Substitutions in a nanobody modelled against a YtkA-like protein

The target was a YtkA-like protein from Pseudomonadota, possibly a single domain of it.

Target sequence: MEQETRTGEGIVAVRLIRKTDGSLVPDAVIFATRLDMQPDGMEGMKTSIEPLPSTEPGLYRFKVNLTMEGGWRLSLAAKIQGETGTLESRLTLKALP

Starting nanobody, numbered sequentially rather than by an antibody scheme: QVQLVESGGGLVQAGGSLRLSCAASGRTSSIYLVAWFRRAPGKEREFVAAIKWIEGNTYYTDSVKGRFTISRDHAKNTVSLQMNSLRPEDTAVYYCAATSSRRAARSSFASWGQGTRVTVSA

Here is the predicted structure of the unmutated complex.
């Protein structure tokens, strides 16, 4: 899934859903994030990503700084309260000038 | 056009250091980003480090962060890669590359040096 955004500072919101039934994941604790340019073959080109307070259940917001035009990948890992295992998710962003 | 020439490769024991240099000539005012890539035997070229020519922002692949330092010198039109705490898995041919594109895709690097060989013995 690819979203378009501008270079520079911005906000990216991610909606987490369970693949098994499509239900929202409102209680995830995100413990790892990475934002890099893997889609353009430059995975060592990474930038800062900072979580923001949630505005609604199942929606997880991040302050990002997309330092170059091109393809970026946001990767996250989360724990869901009351469940075992780790939720992993990836989102592709396209940074426009 | 920009021409790039690498130097500084050699043989070094694990734990040692090398400093690579990339001399740029030609239309150097058009350079946006200079990067080092490396190719180990039997593998594809992989990104190592990059620096924005004007702004000076630096980027490193995870396996070299904290050990390698990229820098540039506008007066000499050079980019250097200081490689410390070298390991046998750092053995590769190292290439300097430059792009004038604001998109740092691997395919946007139009200028490449011939490479300099680095061998790290156990």
């Amino acid at each position: 899934m690819e979203q378009e955004t501008r270079t520079g500072e911005g906000i990216v919101a991610v909606r987490l859903i369970r693949k098994t039934d499509g239900s929202l994941v409102p209680d995830a604790v995100i413990f790892a994030t990475r934002l890099d340019m893997q889609p353009d073959g430059m995975e060592g080109m990474k930038t800062s990503i900072e979580p923001l307070p949630s505005t609604e259940p199942g929606l997880y917001r991040f302050k990002v700084n997309l330092t170059m035009e091109g393809g970026w990948r946001l990767s996250l890992a989360a724990k869901i309260q009351g469940e075992t295992g780790t939720l992993e998710s990836r989102l592709t962003l396209k940074a426009l000038p | 056009q920009v021409q790039l020439v690498e130097s500084g490769g050699g043989l070094v024991q694990a734990g040692g250091s090398l400093r690579l240099s990339c001399a740029a000539s030609g239309r150097t005012s058009s350079i946006y980003l200079v990067a080092w890539f490396r190719r180990a035997p039997g593998k594809e070229r992989e990104f190592v480090a990059a620096i924005k020519w004007i702004e000076g922002n630096t980027y490193y692949t995870d396996s070299v962060k904290g050990r390698f330092t990229i820098s540039r010198d506008h007066a000499k039109n050079t980019v250097s890669l200081q490689m410390n705490s070298l390991r046998p898995e750092d053995t590769a041919v190292y290439y300097c590359a430059a792009t004038s594109s604001r998109r740092a895709a691997r395919s946007s690097f139009a200028s490449w040096g011939q490479g300099t060989r680095v061998t790290v013995s156990a």

All structures and binding outcomes are predictions from modelled interfaces, not measurements.

Round 1. A105S replaced an alanine in the binder's CDR3 that rested against target D40. In a word, predicted binding was better, and the variant became the incumbent, the best design so far. S105 only grazed target D40 and M42, while binder Y32 took over from L33 and A104 against target M68. A hydroxyl may suit the acidic neighbour, though the contacts did not clearly explain the gain.

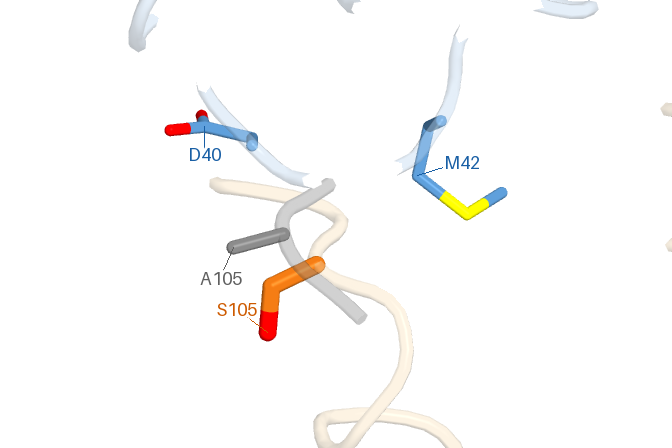
A105S, with the old side chain in gray, the new one in orange, and target D40 and M42 in blue. In every panel, a dashed line is a polar contact in that particular model; some don't hold up in repeat predictions, and the text doesn't count them.

Round 2. E55D shortened a CDR2 residue that had no stable contact with the target. As for binding, the prediction roughly matched the incumbent, which was retained. D55 also stayed out of contact and kept the same charge.

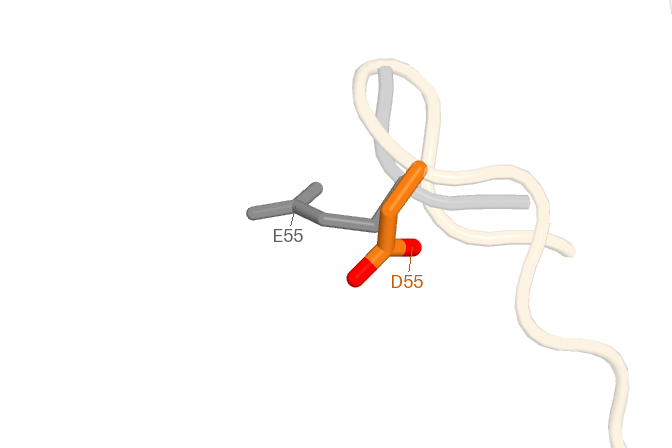
E55D, with no target residue near enough to be drawn.

Round 3. K52Q replaced a CDR2 lysine that hydrogen-bonded to the backbone of target T67 and lay against target M68. When assessed, the variant was predicted to perform like the incumbent and was not adopted. Q52 kept the hydrogen bond, and binder L33 picked up contact with target M68 as Q52 lost it. The positive charge appeared dispensable.

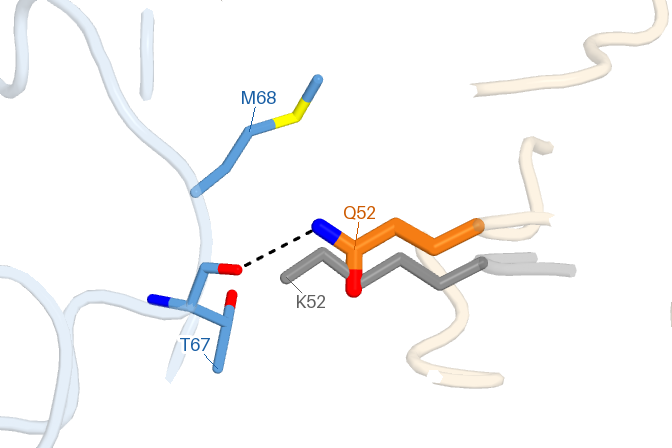
K52Q beside target T67 and M68.

Round 4. F109H changed a CDR3 phenylalanine that lightly touched target M42. With this substitution, the binder was expected to bind far less tightly, so F109 stayed. No reliable pose emerged. The smaller, more polar ring may be a poor partner for methionine or a poor support for the loop.

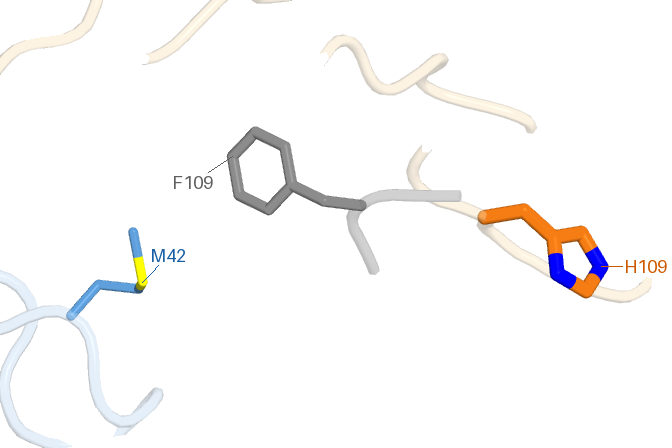
F109H near target M42, with the variant laid onto the earlier design's pose.

Round 5. R106V removed a CDR3 arginine that hydrogen-bonded to the backbone of target G41. In short, predicted binding was far worse, and the substitution was dropped. The binder could not be placed with confidence. Valine's short, branched side chain cannot donate a hydrogen bond, which may have mattered here.

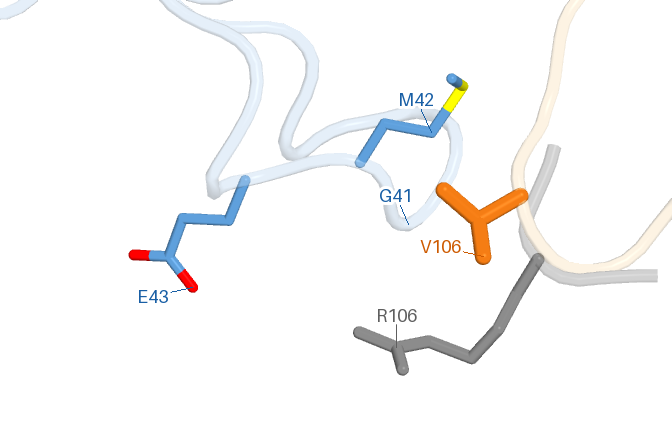
R106V beside target G41, M42 and E43.

Round 6. N57Q and Y59D in CDR2 were combined with R106K. N57 had brushed target T67, Y59 had lain against target M45 and hydrogen-bonded to T67, and R106 had bonded to the target backbone at G41. For this combination, modelled binding was far looser, and the incumbent stood. The pose was uncertain. Putting a carboxylate beside methionine was a plausible cost, but no substitution was isolated.

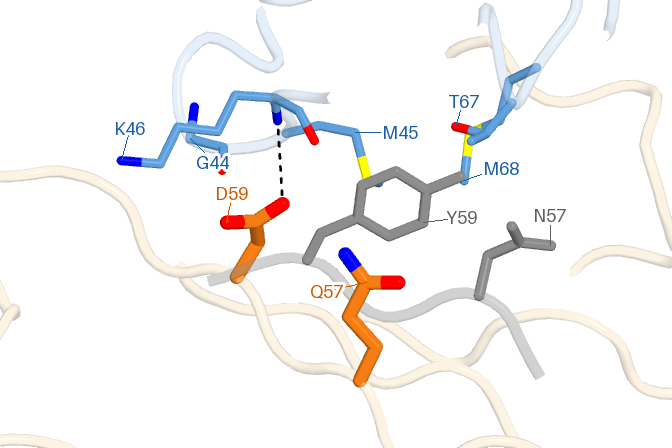
Y59D and N57Q with target G44, M45, K46, T67 and M68.

Round 7. S105A, R106L and A110S were made together in CDR3. S105 had grazed target D40 and M42, R106 had bonded to target G41, and A110 had no lasting contact. On assessment, the variant was predicted to underperform the incumbent and was set aside. A105 rested on target D40 and binder A104 regained target M68, but L106 only skimmed target D40 and M42. The missing hydrogen bond may have contributed.

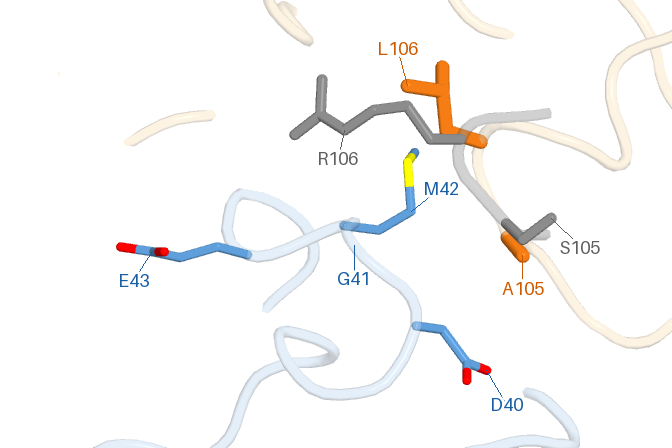
R106L and S105A with target D40, G41, M42 and E43.

Round 8. N57S shortened the CDR2 asparagine that brushed target T67. With it, the binder was expected to bind about as tightly, leaving the incumbent in place. S57 made no stable contact, suggesting that the asparagine had contributed little.

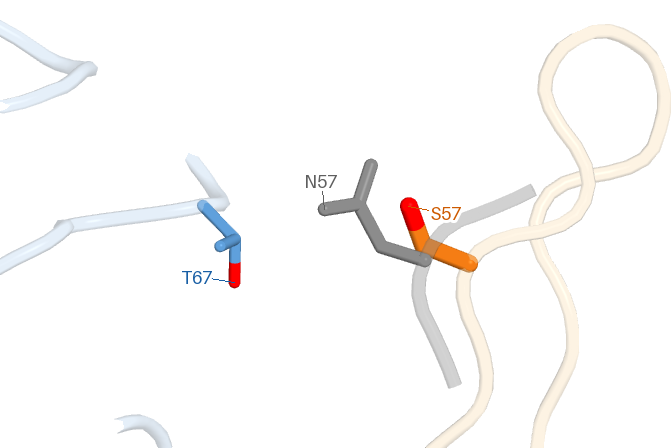
N57S near target T67.

Round 9. L33V in CDR1 was combined with N57I and A110S. L33 had lain against target M45, N57 had brushed target T67, and A110 had no stable contact. In sum, predicted binding was far better, and all three substitutions entered the new incumbent. V33 met target M68, I57 settled against target T67, and S110 remained out of contact. Binder Y59 gained a hydrogen bond to the backbone of target T67, the backbone of binder Y60 bonded to target K46, and binder A104 reached target M68 as Y32 left it. Binder K65 also no longer sat near the like-charged target K46. The branched hydrophobic residues may have seated the binder more snugly, although no single substitution could be credited.

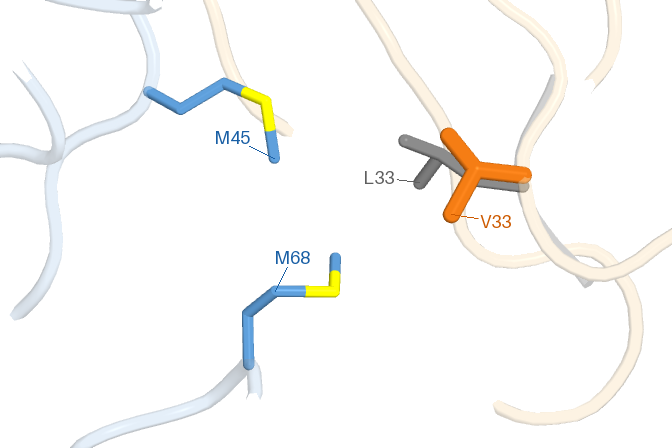
L33V with target M45 and M68.

Round 10. V33M, I54S and I57G altered CDR1 and CDR2, where V33 touched target M68, I57 touched target T67, and I54 had no stable contact. As for affinity, the prediction was far weaker, and none was kept. M33 reached target M45 and M68, but neither S54 nor G57 held a contact. Binder Y59 lost its bond to the target T67 backbone, and binder K65 again approached target K46. This partial reversal of round 9 may have reflected the missing side chain at position 57, though the other substitutions could also have contributed.

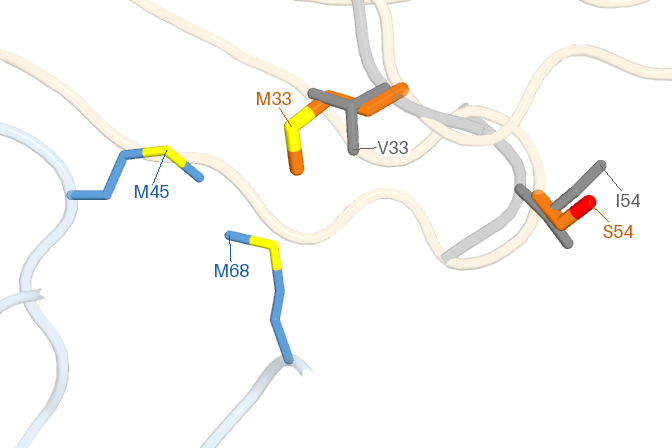
V33M and I54S with target M45 and M68.

Round 11. Y59M replaced the CDR2 tyrosine that lay against target M45, T67 and M68 and hydrogen-bonded to T67, including its backbone. Once assessed, the variant was predicted to fall far short of the incumbent and was discarded. M59 still touched target M45 and M68 but lost T67, and binder Y60 lost its bond to target K46. Binder R103 shifted its packing from target E69 to D40. Hydrophobic contact alone appeared insufficient at position 59.

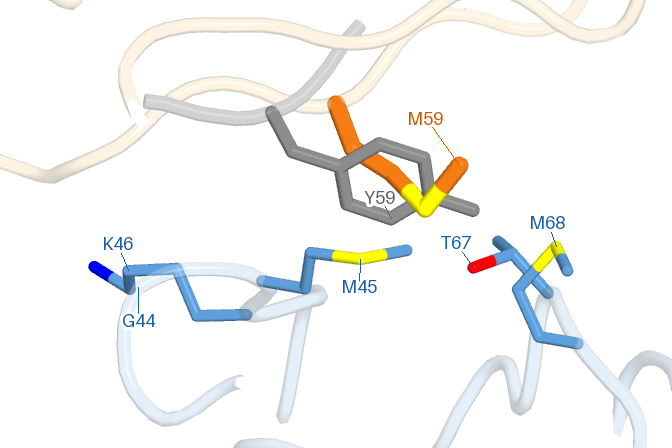
Y59M among target G44, M45, K46, T67 and M68.

Round 12. F109H was tried on the current incumbent, in which F109 sat against target M42. With histidine there, the binder was expected to bind far less tightly, and phenylalanine was retained. As in round 4, no dependable pose was found, consistent with a need for a nonpolar ring.

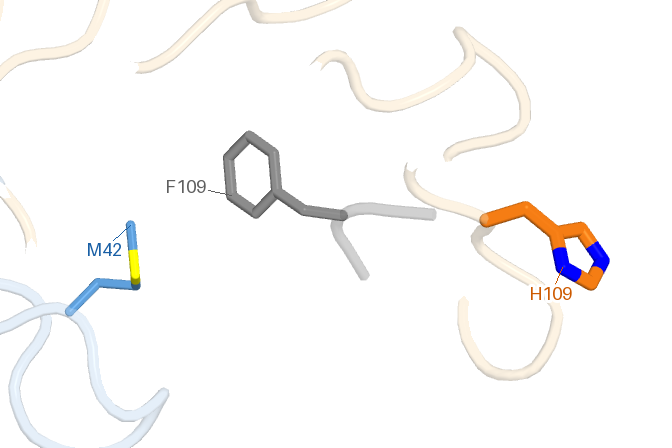
F109H near target M42, with the variant superimposed on the earlier design's pose.

Round 13. Y59I exchanged the tyrosine spanning target M45, T67 and M68 for a branched aliphatic residue. Put briefly, predicted binding was far worse, and Y59 stayed. I59 touched only target M45 and M68, and the bond from binder Y60 to target K46 disappeared again. The tyrosine's reach and hydroxyl probably both mattered.

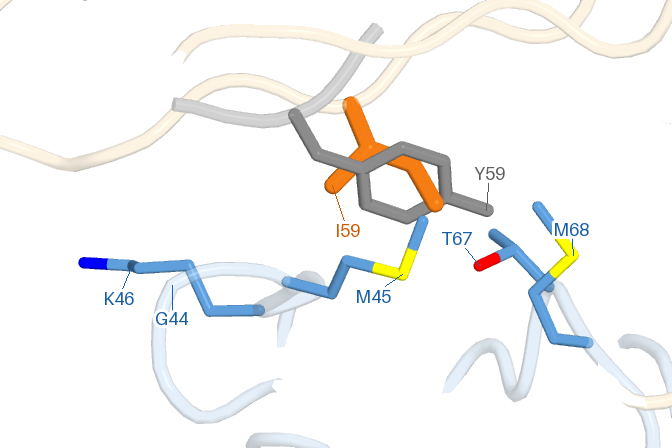
Y59I among target G44, M45, K46, T67 and M68.

Round 14. R103Y, A104V and S105Q changed consecutive CDR3 residues. R103 had formed a salt bridge with target D40 and lain along target E69 and G70, while A104 touched target M68 and S105 touched target D40. For this set, computed binding was far looser, and the incumbent was unchanged. No trustworthy pose resulted. Either lost charge pairing or crowding could have been responsible.

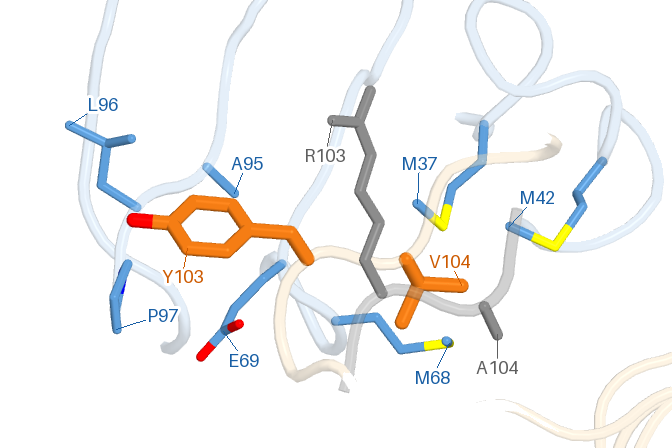
R103Y and A104V with nearby target residues, including M42, M68 and E69.

Round 15. S105D replaced the CDR3 serine resting against target D40. On evaluation, the variant was predicted to underperform the incumbent by a wide margin and was rejected. Its placement was uncertain, but repulsion between binder D105 and target D40 was a likely cause.

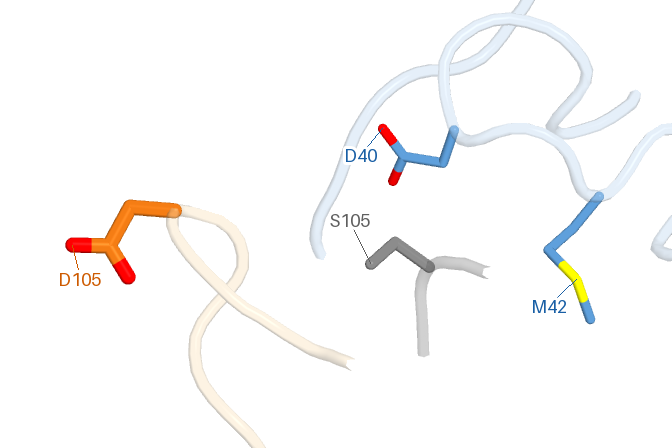
S105D near target D40 and M42, with the variant laid onto the earlier design's pose.

Round 16. V33L and S105A restored starting residues alongside R106L. V33 had touched target M68 and S105 target D40, while R106 had lain against target G41 and M42 and shared a backbone-to-backbone hydrogen bond with D40. With these substitutions, the binder was expected to bind far less tightly, and none was carried forward. L33 met target M45, binder Y32 returned to target M68, and A105 grazed target D40 and M42. L106 kept only target M42. A weaker hold on that target loop was a possible cause, though the effects were not separable.

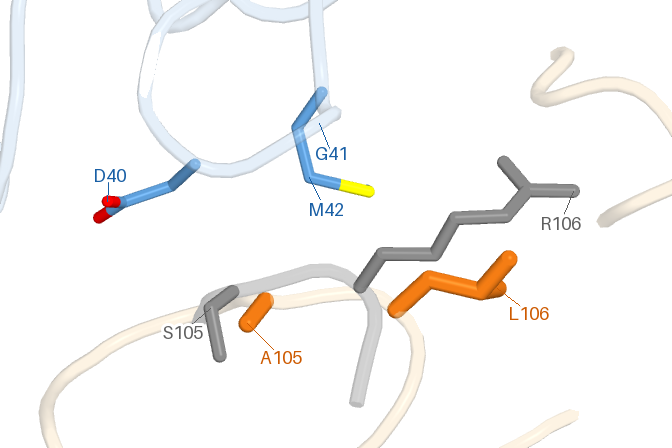
R106L and S105A with target D40, G41 and M42.

Round 17. Y32M and V33Y in CDR1 were combined with F109Y. Y32 had skimmed target M68, V33 had rested on it, and F109 had sat against target M42. In summary, predicted binding was far worse, and the incumbent remained. Y33 still touched target M68, but M32 and Y109 held no stable contact. Binder T61 and D62 gained hydrogen bonds to the target G44 backbone, while binder F37 lost target M42, F47 lost target G44, and K52 lost its bond to target T67. The added bulk may have shifted the whole binder.

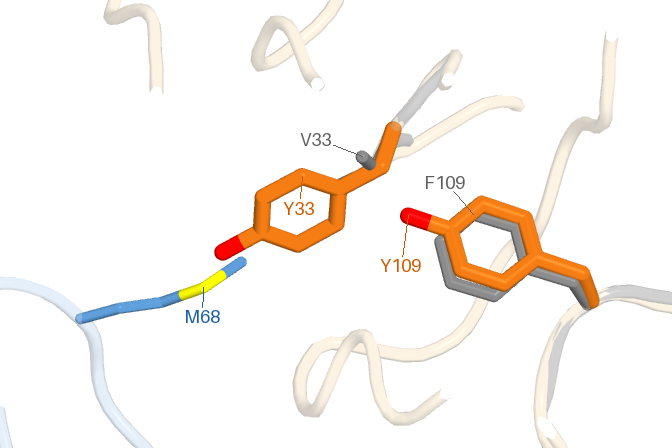
V33Y and F109Y with target M68, the old binder laid onto the new pose.

The best design overall came from round 9. It carried L33V, N57I, A105S and A110S, had a confidently modelled interface, and was predicted to bind far better than the starting nanobody.

Final sequence: QVQLVESGGGLVQAGGSLRLSCAASGRTSSIYVVAWFRRAPGKEREFVAAIKWIEGITYYTDSVKGRFTISRDHAKNTVSLQMNSLRPEDTAVYYCAATSSRRASRSSFSSWGQGTRVTVSA

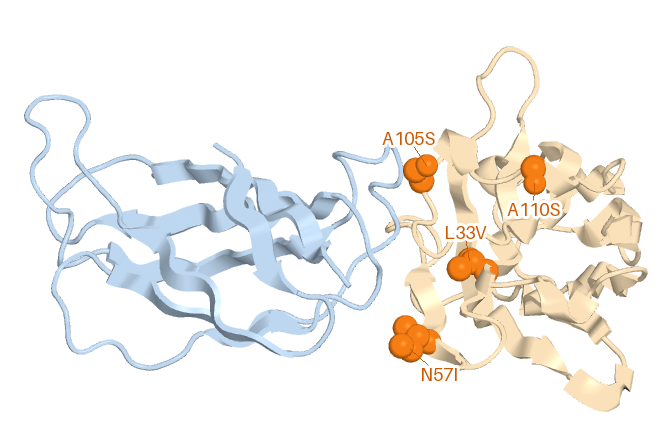
The final complex, with the target in pale blue, the binder in pale orange, and side chains that differ from the start as orange spheres.

The predictions favored a binder that covered target M42, M45 and M68 with nonpolar surface, supplied by framework F37 and F47 together with V33, Y59, A104 and F109. Tyrosine was preferred at binder position 59, where it also hydrogen-bonded to target T67, and phenylalanine at 109. Valine at 33 and isoleucine at 57 were favored, though only in combination and alongside S110. Position 52 accepted lysine or glutamine, both hydrogen-bond donors to the target backbone.

Around this core, the favored design matched charges, pairing binder R102 with target E69, binder R103 with target D40, and binder D62 with target R34 and K46. Beside target D40 and G41, the predictions preferred a small, neutral serine at binder position 105 and arginine at 106. They disfavored aspartate at 105, valine at 106, histidine at 109 and aliphatic replacements for Y59, as well as combinations that enlarged V33 or removed R103.